# Mutating a nanobody against a DUF6036 domain-containing protein

The target was a bacterial DUF6036 domain-containing protein.

Target sequence: MLSKDYRDILSDLSNSGAEYLLVGAYALASHGLVRATADIDLWVNPTAANAERVAEALAAFGAPADKFSAATFTELDQVLQIGVAPLRIDILTSVSGLQFGAAWARKVIVDLDGLSVPVLCLDDLATNKRATGRPQDIVDLRWLDDSKS

Starting nanobody, numbered sequentially along the chain: QVQLVESGGGSVQAGGSLRLSCVASGDTSRIFLMGWFRQAPGKEREGVAALRPSDGSTYYADSVKGRFTVSLDNAKNTVYLQMNSLKPEDTALYYCAAEDIIRLLLEGGSGFDYWGQGTQVTVSA

Folding the sequences together gives this model.
């Protein structure tokens, strides 16, 4: 089910004590909504303490040491891609529409091949989907009626 | 998969109050947003208020803000719209609607997926 690289990075993050959430298509797959056939997306808590643990996990994983440091994971809106096609790993420091602490409190723990993986809950995945679909302020939500009946 | 049934409409004088109810049944775990829309004769349907059941966040059109309140009774899968200080301009057919979380996640958010039959609200001067 999980590739070796995906199992290894999830194990390494857990072993370092890093706080992360599985997001994106693989999170949808872990909820049973789709087949996982693409990159894995991992949203890390961008605090200084957690950034050290993420860097430790990536070093244990064998990621290229010249491509990151702990400082890499304290900056918001960053994406680090590692691995080779077709199985790439994205490490994200932010997810549109969400704050890590709140999402962490709502997380779902899913068993993926014997690993206990923290996953973004469905509601937060939906919030993220709306945020990336168009700019989301706290705005009047008058939608055009999509009556396709 | 989700059915919505509105009730509570009627006629009232300007300045009065009404409370609409919308009972959801079926696979209610699929609901991301629930809300109220209205359509007056000859006008386009417009959003009035919405609520996210998971965290209770609420959203209001500017025209009703401060006068209308949307709320949820999770135990009854029922969304309410408390309408106070009603104006003749609020006269419309009011619909309950819900957004399907799975359709949002897989197809993008382009509208609400489930609709009730509507309940008439008439506000006389």
């Amino acid at each position: 089910m999980l590739s070796k690289d995906y199992r290894d990075i999830l194990s390494d993050l857990s072993n370092s004590g890093a706080e992360y959430l599985l997001v994106g298509a693989y999170a949808l797959a872990s909820h049973g909504l789709v087949r996982a056939t693409a990159d894995i997306d991992l949203w890390v808590n961008p605090t200084a303490a957690n950034a050290e643990r993420v860097a430790e996990a990536l070093a244990a994983f064998g990621a290229p040491a010249d491509k990151f440091s702990a400082a890499t994971f304290t900056e918001l809106d960053q994406v680090l891609q590692i691995g080779v096609a077709p199985l790439r790993i994205d490490i994200l420091t932010s997810v549109s529409g969400l704050q890590f602490g709140a999402a962490w409190a709502r997380k779902v723990i899913v068993d993926l091949d014997g690993l206990s993986v923290p996953v973004l809950c469905l509601d937060d995945l939906a919030t993220n989907k709306r945020a990336t679909g168009r700019p989301q302020d706290i705005v009047d939500l008058r939608w055009l009626d999509d009556s396709k009946s | 998969q989700v059915q919505l049934v509105e009730s509570g409409g009627g006629s009232v004088q300007a300045g009065g109050s009404l409370r609409l109810s919308c009972v959801a049944s079926g696979d209610t775990s699929r609901i991301f947003l629930m809300g109220w829309f209205r359509q007056a004769p000859g006008k386009e349907r417009e959003g009035v208020a919405a609520l996210r059941p998971s965290d209770g966040s609420t959203y209001y059109a500017d025209s009703v803000k401060g006068r209308f309140t949307v709320s949820l009774d999770n135990a009854k899968n029922t969304v309410y719209l408390q309408m106070n200080s009603l104006k003749p301009e609020d006269t419309a057919l009011y619909y309950c609607a819900a957004e399907d979380i799975i359709r949002l996640l897989l197809e993008g958010g382009s509208g609400f997926d489930y609709w009730g039959q509507g309940t008439q609200v008439t506000v006389s001067a």

All structures and binding outcomes here were computed, and none was measured.

## L106I

With L106I in place, the binder was predicted to match the template, the best design so far and at this point the starting sequence. In CDR3, leucine had only grazed the target's loop residues L33 and V34, whereas isoleucine rested against target L33. The closer contact brought no evident benefit, and leucine stayed.

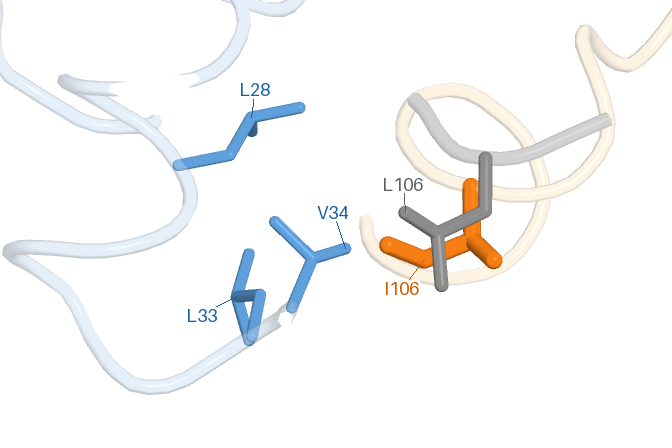
L106I beside target L28, L33 and V34, with the old side chain gray, the new one orange and target residues blue. Dashes in these pictures mark polar contacts in a single prediction; the discussion ignores those that don't recur across predictions.

## L104Q

Predicted binding of the L104Q variant showed a large loss relative to the template. This CDR3 leucine had lain against the target's helical A126, K129 and R130, and with glutamine the binder could not be placed reliably. Lysine and arginine have long hydrocarbon stems, so this patch probably suited a nonpolar partner despite its charges.

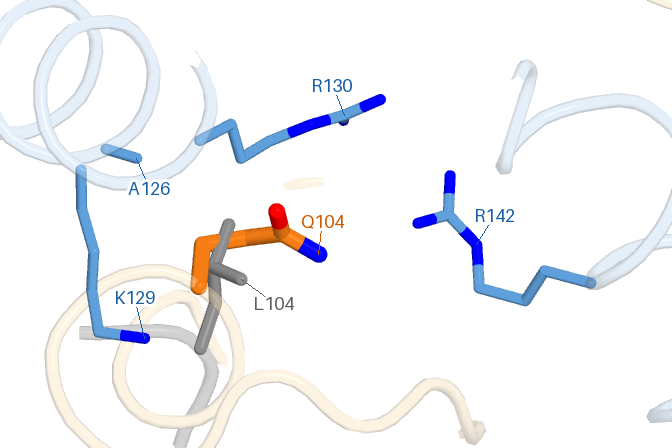
L104Q with target A126, K129, R130 and R142.

## R52N and I102V

Against the template, the R52N and I102V variant was predicted to be weaker. R52 in CDR2 had hydrogen-bonded to target T127, and I102 in CDR3 had leaned on target L33. The variant gave no dependable complex. Both replacements were shorter and may have fallen short of their partners, but their effects could not be separated.

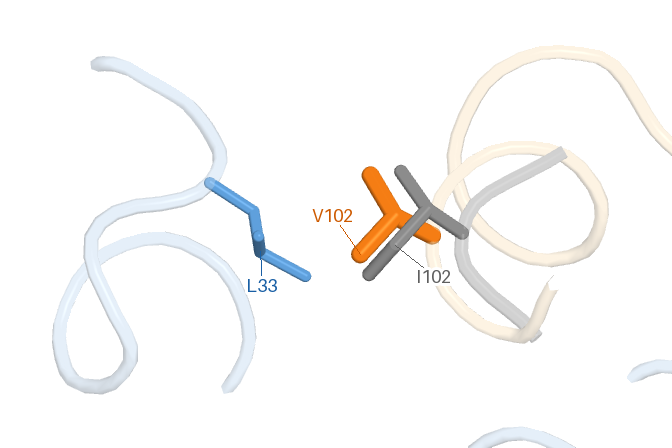
I102V next to target L33.

## L105R

L105R likely disfavored complex formation, and by a wide margin. The CDR3 leucine had nestled among the target's helical L28, L125 and A126, and the arginine variant had no convincing binding mode. A long, charged side chain was presumably costly to bury among these nonpolar residues.

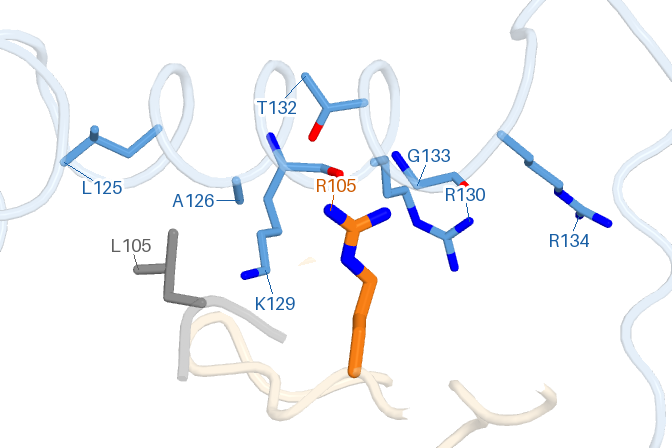
L105R, laid onto the template's pose, with target L125, A126, K129, R130 and T132 to R134.

## L33F

For L33F in the binder's CDR1, predicted binding held about steady. Leucine had brushed target R130, while phenylalanine met target I138 as the binder shifted position. The added hydrophobic contact gave no net advantage, and the mutation was not kept.

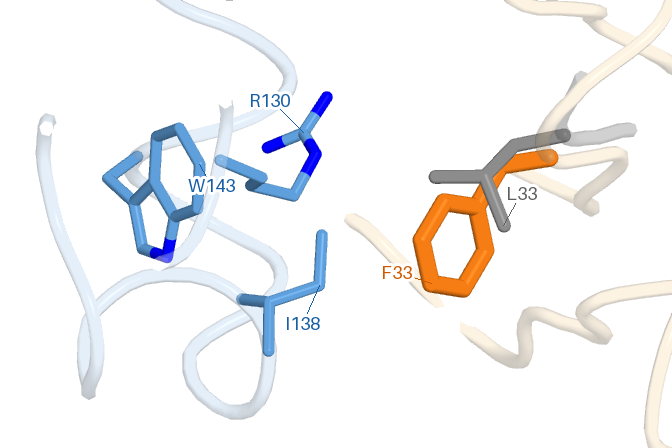
Binder mutation L33F with target R130, I138 and W143.

## F32Q

With F32Q in place, the binder was predicted to underperform the template. The CDR1 phenylalanine had covered the target's helical D123, A126 and T127, and its replacement left the docking uncertain. A flexible amide was probably a poor substitute for the ring's broad, flat surface.

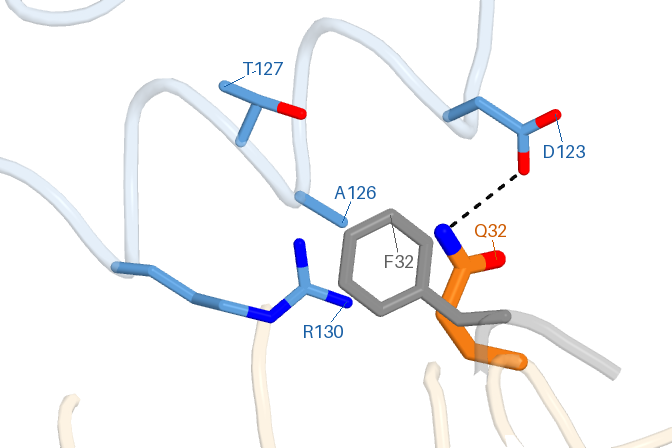
F32Q with target D123, A126, T127 and R130.

## L33E

For the binder's L33E variant, the computed result was a gain in binding over the template. Like leucine, glutamate made only light contact with target R130, but it also approached target R142. The binder shifted, bringing its own R52 near the like-charged R130.

An acid may have complemented these target arginines better than leucine or phenylalanine, although no salt bridge from E33 appeared at this stage. This variant became the template.

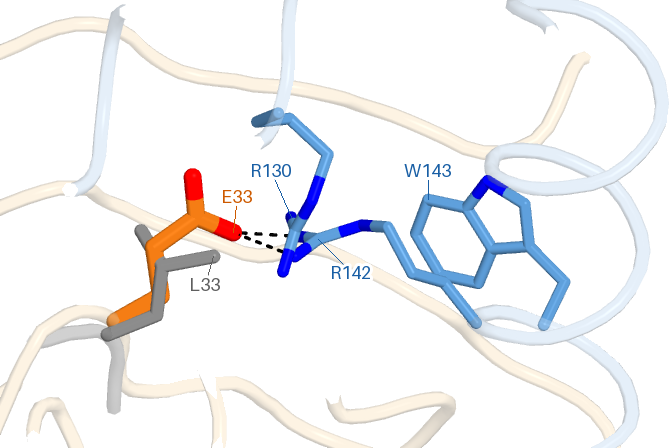
Binder mutation L33E with target R130, R142 and W143.

## F32Y and L104F

Compared with the template, the F32Y and L104F variant was predicted to be stronger. Y32 preserved the ring's contact with target A126 and T127 and added hydrogen bonds to T127, including its backbone. Where L104 had covered target A126 and K129 in this template, F104 also reached R130 and D137. Elsewhere, binder R45 met target L144, binder L105 met target L122, and the backbone of binder G109 hydrogen-bonded to target D137.

Both mutations plausibly helped, one through a hydroxyl and the other through a wider nonpolar face, but neither was tested alone. Both entered the template.

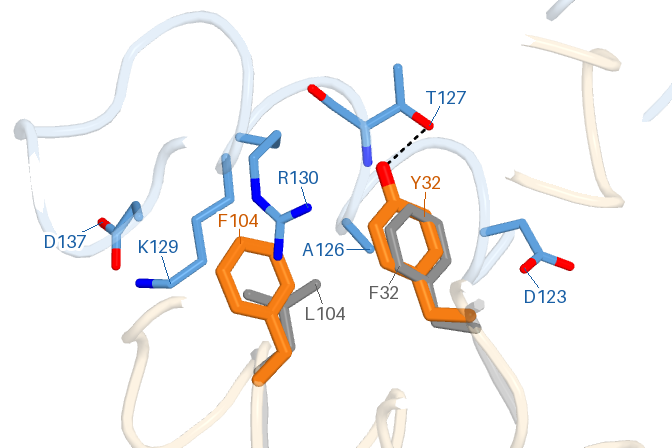
F32Y and L104F with target D123, A126, T127, K129, R130 and D137.

## I101L

I101L likely favored complex formation. In CDR3, isoleucine had contacted the target's helical L122, D123 and A126, and leucine retained L122 and D123. As the binder repositioned, its R45 left target L144 and its R103 moved away from target K148.

Relief of that like-charge pairing, or leucine's different branching, may have helped, though the contacts gave no clear explanation. The mutation was carried forward into the template.

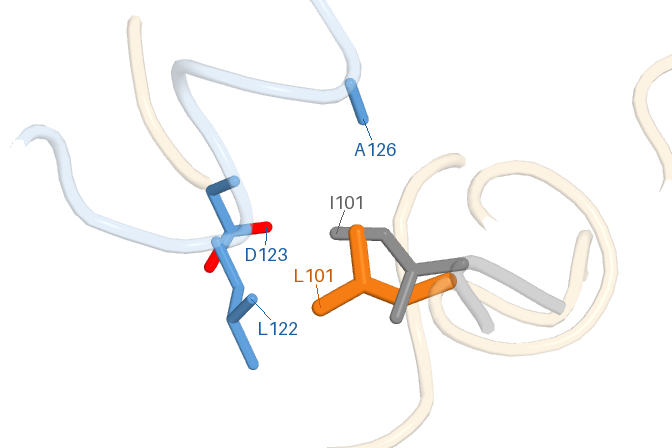
I101L with target L122, D123 and A126.

## Y32H and G108N

For Y32H with G108N, predicted binding was far lower than the template's. Histidine kept contact with target A126 but exchanged tyrosine's hydrogen bonds to T127 for one to R130. In CDR3, G108 had skimmed target K129 and D137, and asparagine skimmed only K129.

The binder moved, and the backbones of its F104 and L105 formed hydrogen bonds to target K129. However, binder F37 lost target W143, and binder L101 lost target L122 and D123. The new bonds apparently failed to repay these losses, which could not be assigned to either mutation alone.

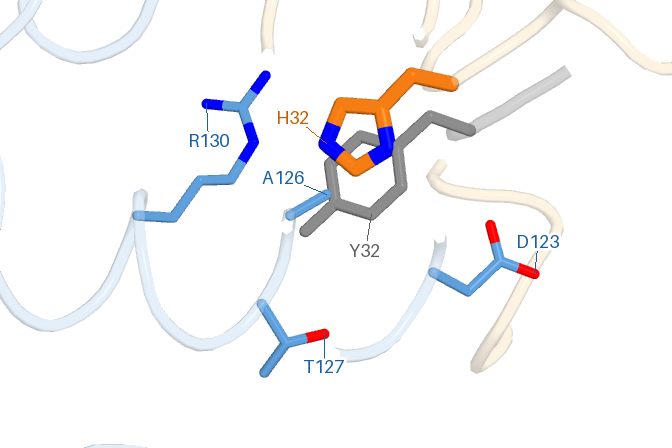
Y32H with target D123, A126, T127 and R130.

## Y59K and F112L

With Y59K and F112L in place, the modelled binder fell short of the template. Neither Y59 in CDR2 nor F112 in CDR3 had engaged the target consistently. In a shifted complex, K59 lay against target L141, L112 grazed target W143, and the backbone of binder L105 hydrogen-bonded to target K129. These added contacts did not explain the decline, although the original rings may have supported the binder's own loops.

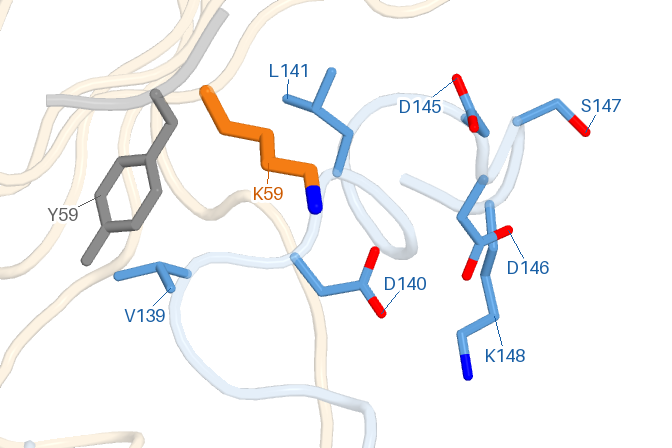
Y59K with target V139 to L141 and D145 to K148.

## L101Q and L105S

The L101Q and L105S variant showed a large predicted loss of binding relative to the template. L101 had contacted target L122 and D123, and L105 had sat among target L28, L122, L125 and A126. No reliable complex emerged once both were polar. The pair probably stripped away much of CDR3's hydrophobic anchorage, with each mutation's share unknown.

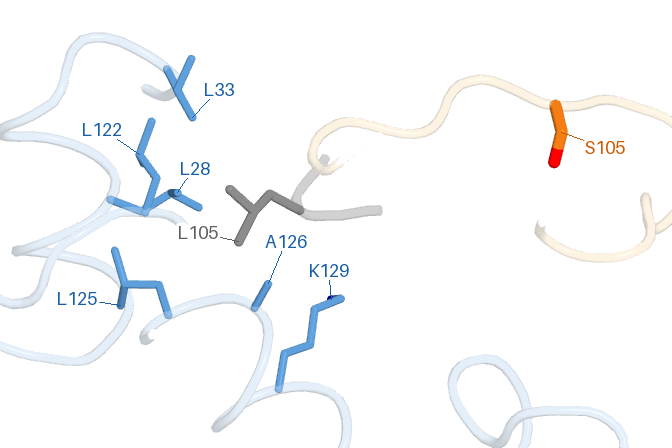
L105S, laid onto the template's pose, with target L28, L33, L122, L125, A126 and K129.

## D55Q

Set against the template, D55Q was predicted to be much weaker. The CDR2 aspartate had been at the fringe of target R106 and T127, whereas glutamine hydrogen-bonded to target D124 in a displaced complex. Losing a negative charge near R106 may have mattered, but such light contacts hardly accounted for so large a drop.

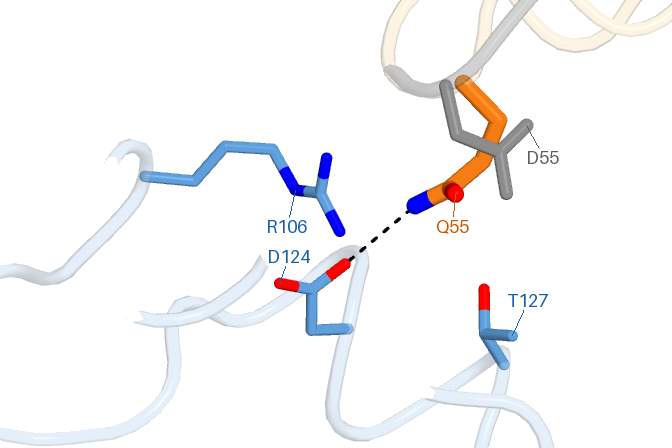
D55Q with target R106, D124 and T127.

## L105F

L105F likely disfavored complex formation to a large degree. Leucine's contacts with target L28, L122, L125 and A126 gave way to a binder with no trustworthy placement. Since phenylalanine is also hydrophobic, the result suggested that this site demanded leucine's size and shape as well as its nonpolar character.

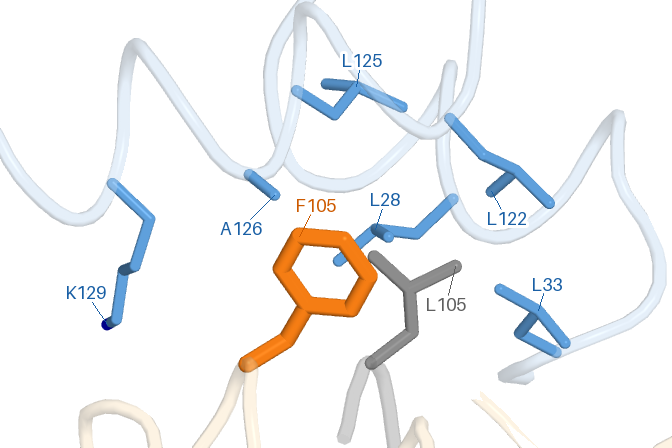
L105F with target L28, L33, L122, L125, A126 and K129.

## R52K and F104L

For R52K with F104L, computed binding was far below the template's. R52 had lightly contacted target T127 and R130, and lysine retained only T127. Returning position 104 to leucine kept target A126 and R130 but gave up K129 and D137. Binder Y32 also lost its hydrogen bond to the target T127 backbone, while binder W115 gained contact with target D146.

The result was consistent with a useful role for the F104 ring, but R52K could also have been responsible.

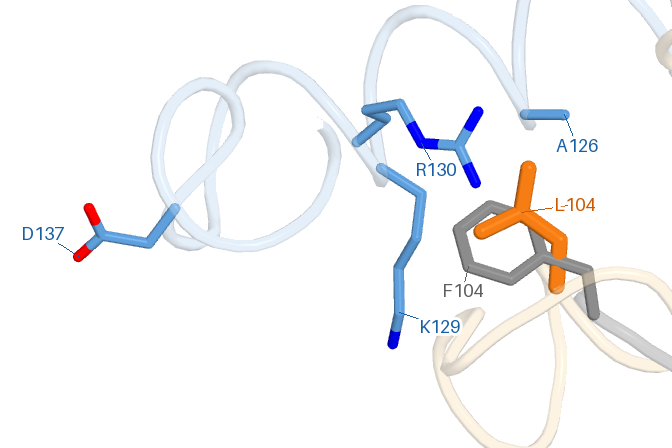
F104L with target A126, K129, R130 and D137.

## E99A and L105Y

With E99A and L105Y in place, the binder was predicted to underperform the template by a wide margin. E99 in CDR3 had formed a salt bridge with target R130, and L105 had occupied the hydrophobic site around target L28 and L125. The variant could not be docked with confidence. Alanine removed the charge, and tyrosine probably fitted poorly, as phenylalanine seemed to, so the value of the salt bridge itself remained unresolved.

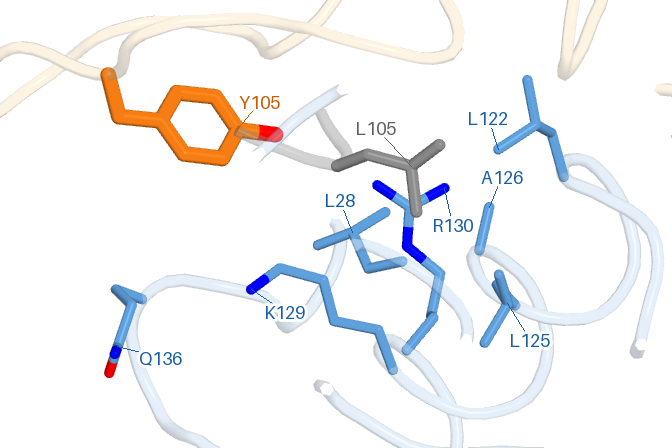
L105Y, laid onto the template's pose, with target L28, L122, L125, A126, K129, R130 and Q136.

## G109L

Modelled binding of the G109L variant showed a loss relative to the template. The backbone of this CDR3 glycine had hydrogen-bonded to target D137, whereas leucine made no lasting contact. Binder Y32 gained contact with target R130 and binder S110 hydrogen-bonded to it, without making up the deficit. Glycine may have allowed a backbone conformation that leucine could not easily adopt.

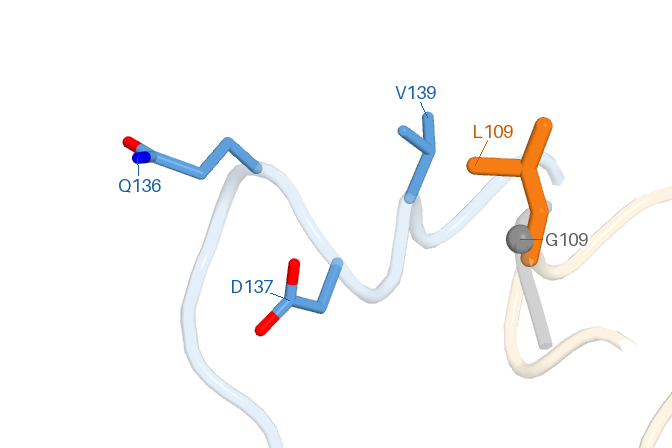
G109L with target Q136, D137 and V139.

## S110K

Relative to the template, S110K was predicted to be weaker. The CDR3 serine had shared a main-chain hydrogen bond with target Q136. With lysine, the binder shifted and that bond disappeared, leaving only a glancing contact with target D146. The longer side chain probably disturbed the loop's close approach to the target.

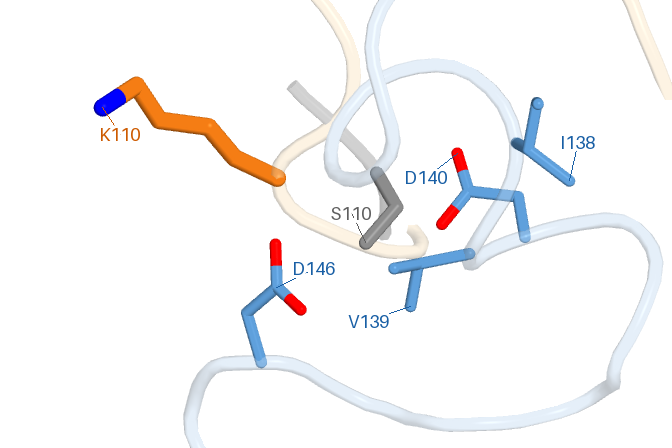
S110K with target I138, V139, D140 and D146.

## The final design

The best design was the template established by I101L, carrying F32Y, L33E, I101L and L104F. It was predicted to bind far better than the starting nanobody, with a confidently modelled interface in which binder E33 now joined E99 in forming salt bridges to target R130.

Final sequence: QVQLVESGGGSVQAGGSLRLSCVASGDTSRIYEMGWFRQAPGKEREGVAALRPSDGSTYYADSVKGRFTVSLDNAKNTVYLQMNSLKPEDTALYYCAAEDLIRFLLEGGSGFDYWGQGTQVTVSA

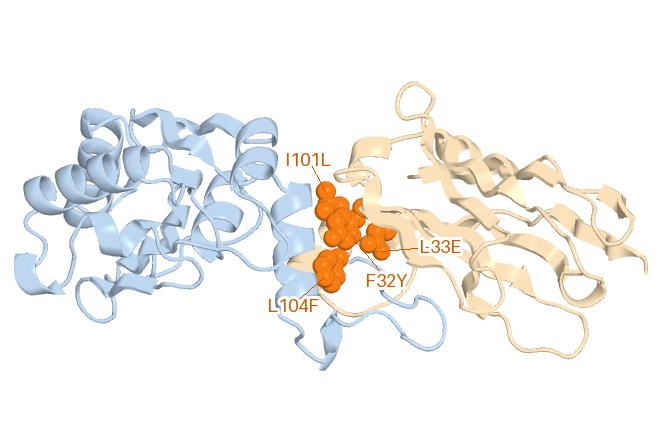
The final complex, with the target pale blue, the binder pale orange and side chains that differ from the start as orange spheres.

## What the predictions favored

The predictions favored a hydrophobic CDR3 laid against the target's helical surface. Binder L105, among target L28, L122, L125 and A126, appeared especially exacting, since every variant that replaced it fared far worse. Beside it, the preferred combination was leucine at 101 against target L122 and D123, phenylalanine at 104 across target A126, K129, R130 and D137, and tyrosine at 32 hydrogen-bonding to target T127. The aromatic pair earned its place only jointly. Binder I102 and L106 covered target L33, with isoleucine tolerated at 106, and the framework's F37 rested against target W143.

Around this core, the models favored acidic residues at binder positions 33 and 99 facing target R130, aspartate at 55, and the small G109 and S110, whose backbones bonded to target D137 and Q136. Changes to avoid were glutamine at binder positions 32, 55 or 104, charged or aromatic residues at 105, and bulky side chains at 109 or 110. A new hydrogen bond or hydrophobic contact was no guarantee of better predicted binding, particularly when established contacts were lost in making it.